Target, a C_GCAxxG_C_C family protein from Bacillota: MIKEAKERAESLYKDGDYLCSEAVFTVVNDYLGRPIPAEAVRLASGFPVGMGTAGCACGALSGGVMALGLKFGRTEPKAEMPDMFRVAKELHDEFKKKFRSACCRVLIKKFEFGSPDHMTQCIHITGQVAEMVMKKIIIAERQ

Starting binder, a 69-residue minibinder: QSERIRELEPRLFMKSMSLFAMQNELEREAAAGNSSKAASLAAKLRSALEEYGSVREEYRELKREEANQ

The site combines the target's helical residues Y13, K14, D15, P116, H118, M119 and I123 with loops spanning G16 to L19, P48 to T53 and E112 to S115. The binder lays helix 1 across it, with its F13, M17 and F20 against largely nonpolar side chains and its R28 paired with target D15. From helix 2, binder R56 and R60 form salt bridges with target E112, while Y59 rests on target F113. All structures and binding outcomes here are computed estimates that no experiment has tested.

## Candidate 1

Q: What does P10T+F20M+R56L+R60H do to the starting binder?

A: It ranks lower, so the start remains the best design so far. Binder L56 gives up arginine's salt bridge to target E112 and its hydrogen bond to the F113 backbone, while H60 trades a salt bridge for a hydrogen bond. Binder T10 only grazes target T53, and M20 exchanges target P116 for Y13. Less positive charge near E112 may be the cost, but no swap is isolated.

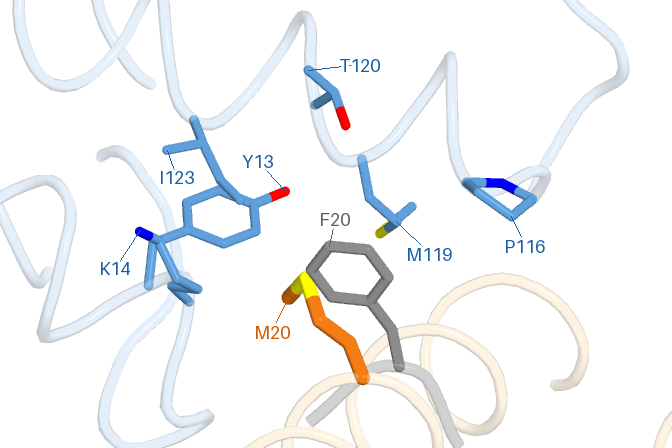
F20M beside target Y13, K14, P116, M119 and I123, with the old side chain gray, the new one orange and target residues blue. Throughout, dashed lines are the polar contacts of just the one model drawn; the text counts only contacts that most of the models share.

## Candidate 2

Q: How does R28H+R60E fare?

A: It falls far behind in the prediction, and its placement is too uncertain to read contacts from. The binder's arginines had paired with target D15 and E112. Histidine is mostly neutral and glutamate negative, so lost attraction and added repulsion are plausible causes.

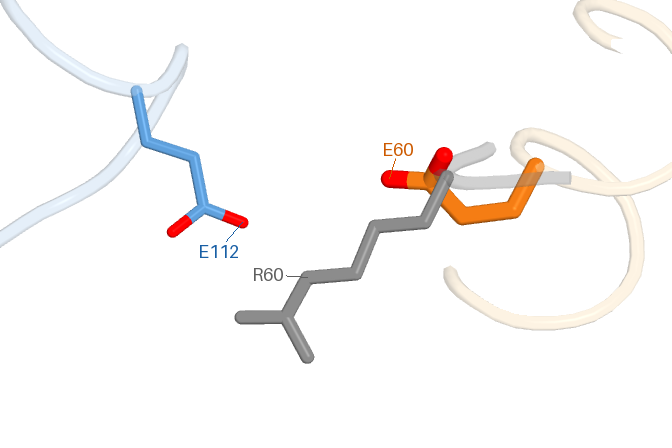
R60E with target E112.

## Candidate 3

Q: What follows from M17H alone?

A: This is expected to be a stronger binder and becomes the best design so far. Histidine keeps methionine's contacts with target Y13, L19 and M119, adds G16, and hydrogen-bonds to the Y13 backbone. Binder A21 also settles against target D15. A ring that can both pack and hydrogen-bond seems to suit a spot where nonpolar side chains border exposed backbone.

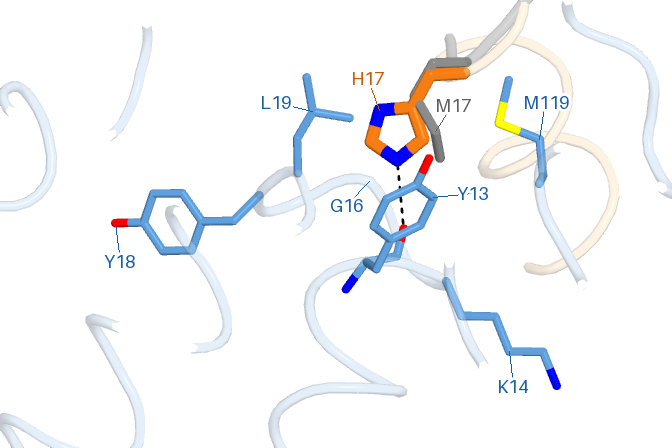
M17H among target Y13, G16, Y18, L19 and M119.

## Candidate 4

Q: With H17 in place, what about E9R+P10I+A21Y+R56K?

A: It ranks far lower. Binder K56 keeps the charge but loses arginine's bonds to target E112 and F113. R9 and I10 largely let go of target T53. The bulky Y21 adds contact with target G16, while binder N24 loses its hydrogen bond to the K14 backbone and F20 leaves P116. Losses along the whole interface may add up.

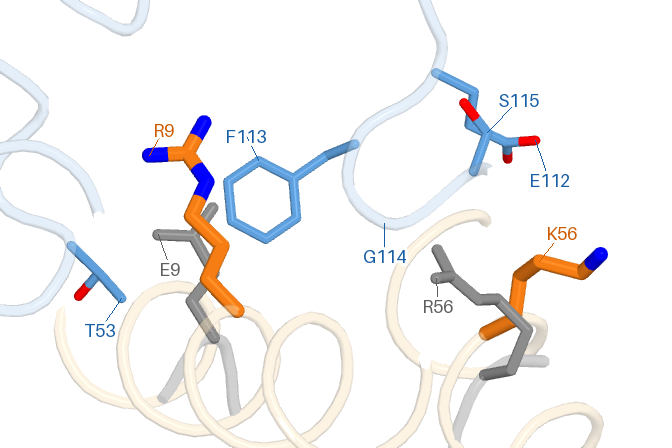
R56K and E9R near target T53, E112, F113 and G114.

## Candidate 5

Q: Does E9D change the prediction?

A: Yes, a weaker binder is expected. Binder E9 lies against target T53 and F113, whereas aspartate, one carbon shorter, reaches only T53. The charge is the same, which suggests that length matters here.

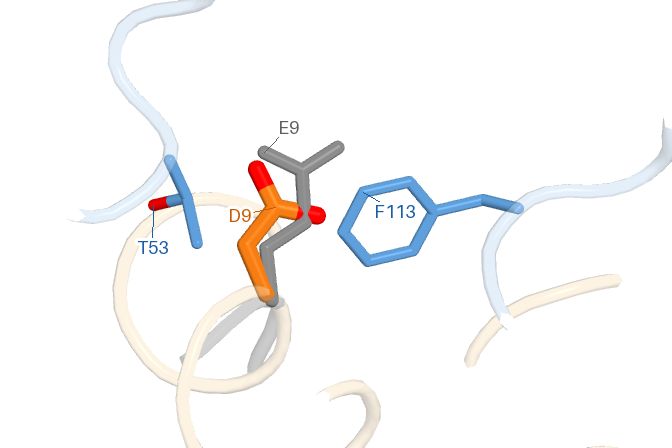
E9D beside target T53 and F113.

## Candidate 6

Q: Where does F13Y+N24A+R56H+R60L land?

A: It comes out behind in the prediction. Binder Y13 preserves phenylalanine's packing and adds a hydrogen bond to the target's own Y13. However, binder A24 cannot hydrogen-bond to the target K14 backbone as asparagine did, H56 offers target E112 only a hydrogen bond, and L60 makes no lasting contact. Losing the salt bridges may outweigh any gain from tyrosine.

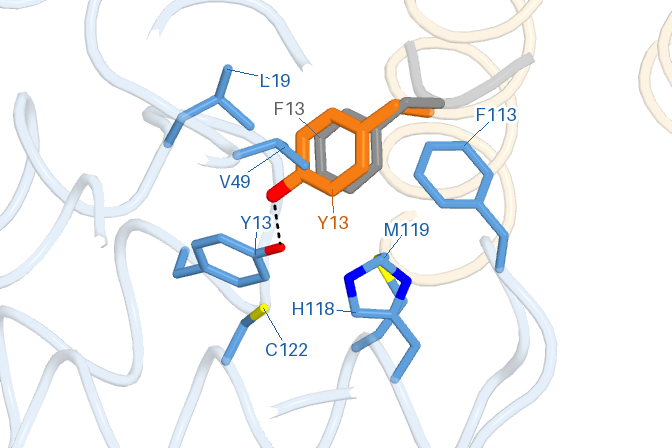
F13Y among target Y13, L19, V49, F113, H118 and M119.

## Candidate 7

Q: What is the effect of L12F+H17Y+F20I+Y59R?

A: The candidate ranks lower. Binder F12 extends to target G114, R59 still leans on F113, and Y17 hydrogen-bonds to the backbone of both Y13 and Y18. Yet Y17 leaves target M119, I20 loses P116 and I123, and binder R56 drops its bond to the F113 backbone. Thinner nonpolar packing could be responsible.

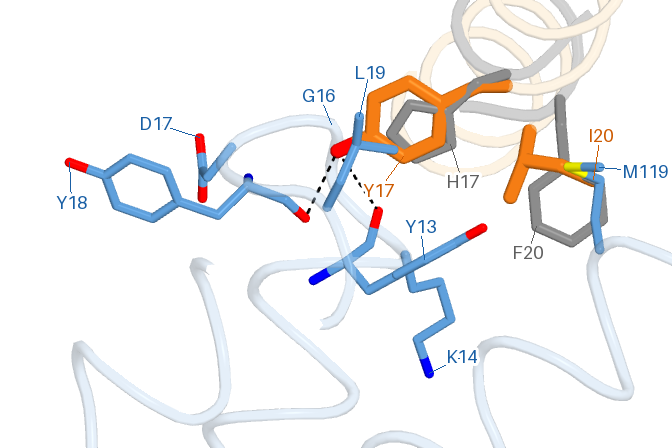
H17Y and F20I near target Y13, K14, G16, Y18, L19 and M119.

## Candidate 8

Q: How does E9Q+H17V+F20I+Y59L compare?

A: It is expected to be a weaker binder. Binder Q9 keeps glutamate's contacts, but the small V17 touches only target L19 and has no side-chain group for hydrogen bonding. I20 again misses target P116 and I123, L59 leaves F113, and binder R56 loses its bonds to E112 and F113. These shorter, branched side chains probably cover the site less well.

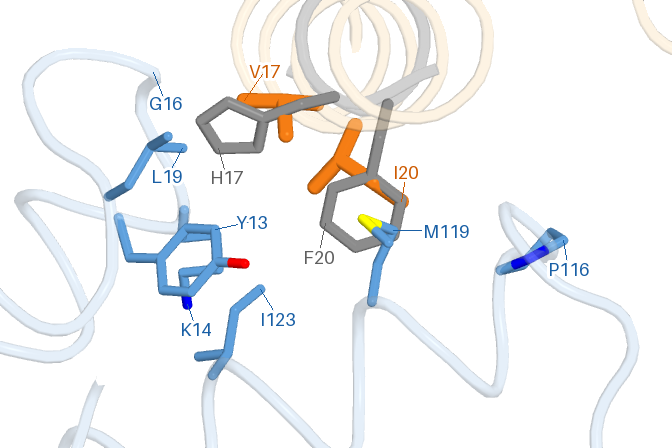
H17V and F20I with target Y13, K14, L19, P116, M119 and I123.

## Candidate 9

Q: What happens with N24S?

A: The prediction stays about level, and the swap is not kept. Serine still touches target K14 but loses asparagine's hydrogen bond to its backbone, and binder F20 also parts from K14. Those interactions apparently contribute little here.

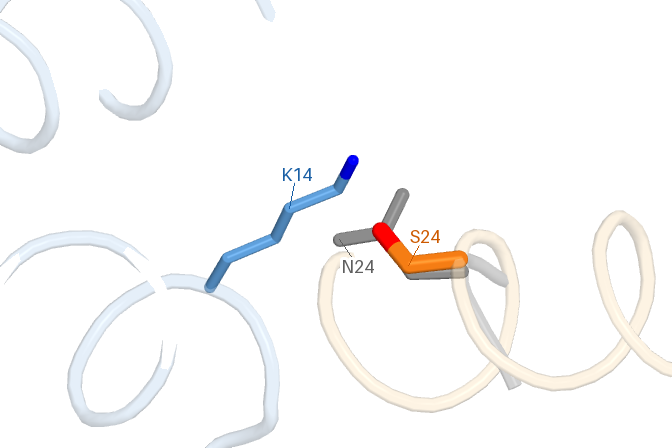
N24S beside target K14.

## Candidate 10

Q: And M22L?

A: It ranks about the same and is set aside. Neither side chain at this helix 1 position stays in touch with the target, so exchanging one nonpolar residue for another plausibly leaves the interface alone.

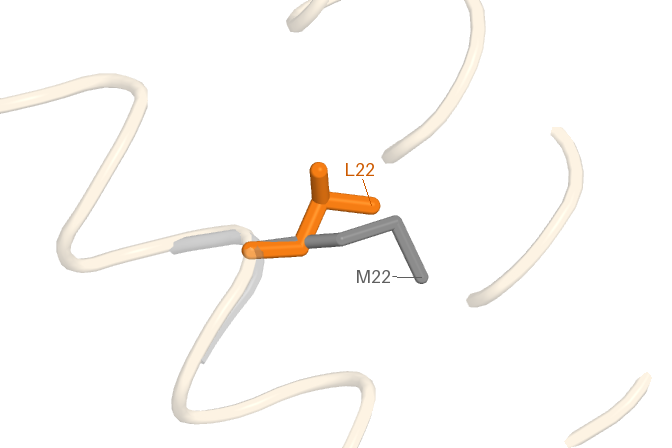
M22L, with no target residue near enough to be drawn.

## Candidate 11

Q: What does S16A, which removes a hydroxyl, do?

A: Predicted binding hardly moves, and serine stays. In the best design so far, binder S16 simply sits against target G114, as alanine does. Being small may be enough beside this loop.

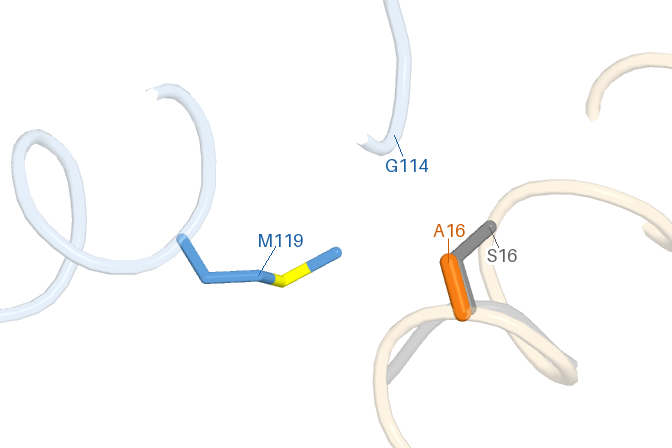
S16A near target G114 and M119.

## Candidate 12

Q: How does F13L turn out?

A: It is roughly tied in the prediction and is not adopted. Leucine keeps target V49 and F113 but loses L19, H118 and M119. Binder E9 gains a salt bridge with target R105, which might compensate, though the contacts do not clearly explain the tie.

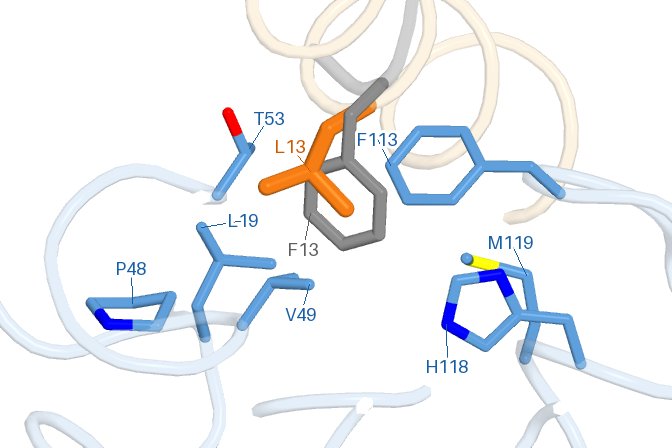
F13L among target L19, V49, F113, H118 and M119.

## Candidate 13

Q: What about F13Y+F20M?

A: The pair comes out ahead in the prediction and joins H17 in the best design so far. Binder Y13 retains the ring's packing on target L19, V49, F113, H118 and M119 while hydrogen-bonding to target Y13. The flexible M20 releases P116 but reaches that same tyrosine, keeping K14, M119 and I123. Binder H17 and Y52 gain hydrogen bonds to the backbone of target Y18 and G114 respectively, though R56 loses its bond to F113.

Closer engagement of target Y13 may explain the gain, but neither swap is tested alone. Each appeared earlier in a losing combination, so a group's result need not hold for its members.

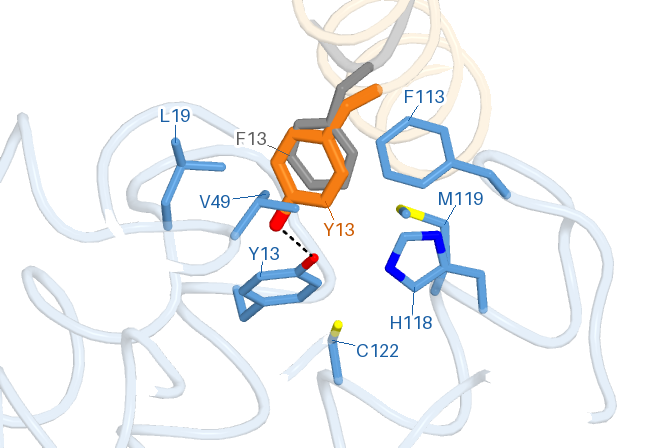
F13Y with target Y13, L19, V49, F113, H118 and M119.

## Candidate 14

Q: Building on that, how does E9R+P10E+L12A+R60Y do?

A: It ranks lower. Binder R9 still packs against target T53 and F113 but forfeits the salt bridge E9 now makes with R105. E10 scarcely meets T53, and A12 offers F113 a smaller side chain. Y60 trades the salt bridge with target E112 for a hydrogen bond to the F113 backbone. Poorer charge matching is one possible reason.

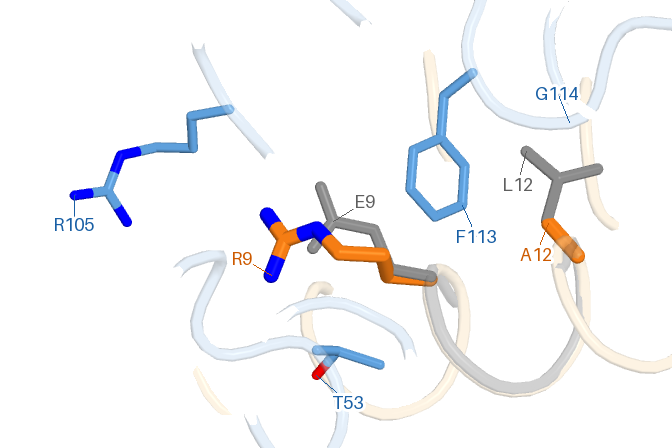
E9R and L12A near target T53, R105, F113 and G114.

## Candidate 15

Q: What comes of N24Q+R60K?

A: The ranking is essentially unchanged, and neither swap is retained. Binder Q24 touches target K14 without the backbone hydrogen bond, and K60 only brushes E112. The salt bridge from position 60 thus seems dispensable, at least while the positive charge and R56 remain.

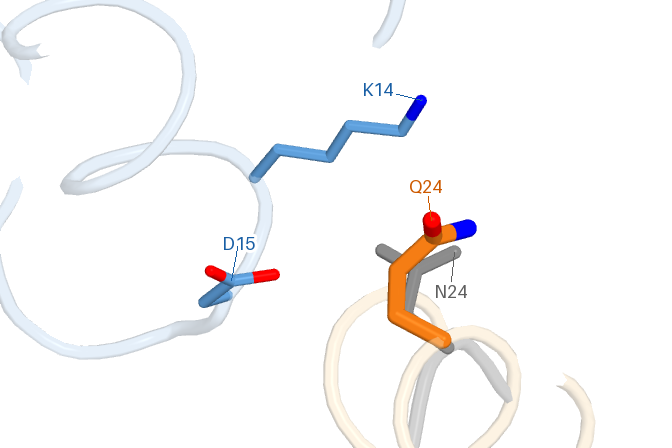
N24Q beside target K14 and D15.

## Candidate 16

Q: How does A21G+N24S+A30R+S40R fare?

A: It is expected to be a stronger binder and becomes the best design so far. Binder G21 only skims target K14, D15 and G16, while S24 moves from asparagine's partner, K14, to a hydrogen bond with D15. N24S alone made no difference earlier, so glycine may make room for the new arrangement. Binder R30 and R40 have no persistent target contact, though their charge could help indirectly. The credit belongs to the set.

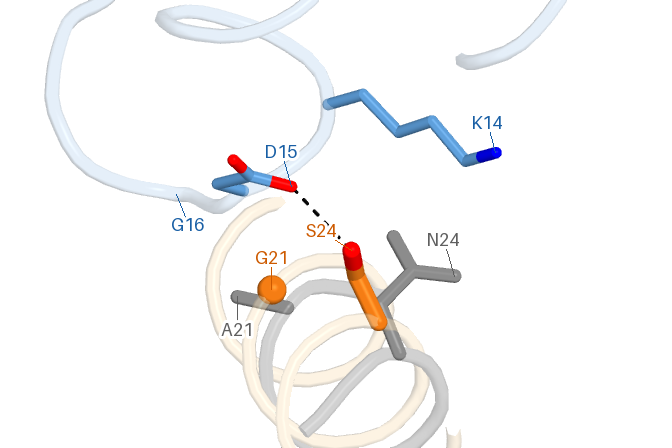
N24S and A21G beside target K14, D15 and G16.

## Candidate 17

Q: What is the result of Y13L+R56P?

A: It comes out behind in the prediction. Binder L13 loses the hydrogen bond to target Y13 and the packing on H118 and M119. P56 abandons the salt bridge with target E112, and proline may distort helix 2, where Y52 loses its bond to the target G114 backbone. Leucine was tolerated in place of phenylalanine earlier, so proline may bear much of the cost.

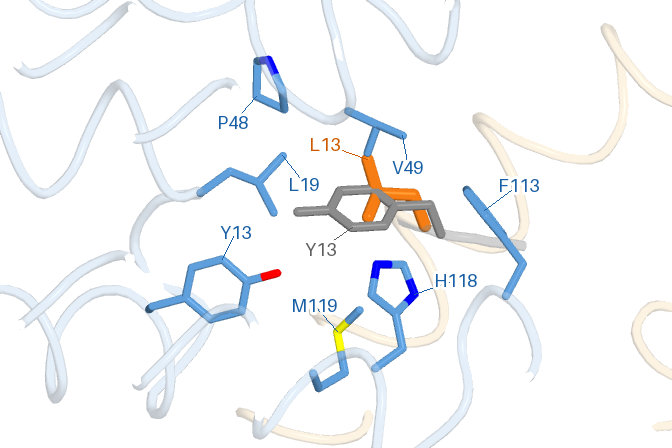
Y13L among target Y13, L19, V49, F113, H118 and M119.

## The final design

Candidate 16 is the best overall, carrying F13Y+M17H+F20M+A21G+N24S+A30R+S40R. It ranks far higher than the start, and its interface is predicted with confidence.

Final sequence: QSERIRELEPRLYMKSHSLMGMQSELERERAAGNSSKAARLAAKLRSALEEYGSVREEYRELKREEANQ

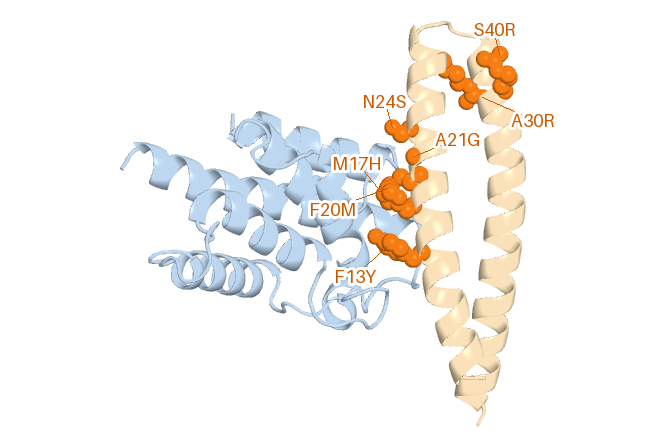
The final complex, with the target pale blue, the binder pale orange and side chains that differ from the start as orange spheres.

## What this target wants

The predictions favor a core of binder positions 13, 17 and 20 that covers the nonpolar patch around target L19 and M119 while engaging target Y13. Histidine at 17 has the clearest support, combining packing with backbone hydrogen bonds. Tyrosine at 13 and methionine at 20 are favored as a pair. Small residues suit position 16 and, as part of a combination, positions 21 and 24 beside target D15.

Around that core, the predictions favor glutamate at binder 9, long enough to reach target F113, which binder L12 and Y59 also contact. They favor positive charge facing the target's acids: arginine at 28 for D15, and arginine at 56 with arginine or lysine at 60 for E112.

The clearest thing to avoid is shortening position 9 to aspartate. Evidence from combined swaps also argues against replacing P10 or R56, removing the positive charge at 28 or 60, and using valine or tyrosine at 17, isoleucine at 20 or a bulky ring at 21.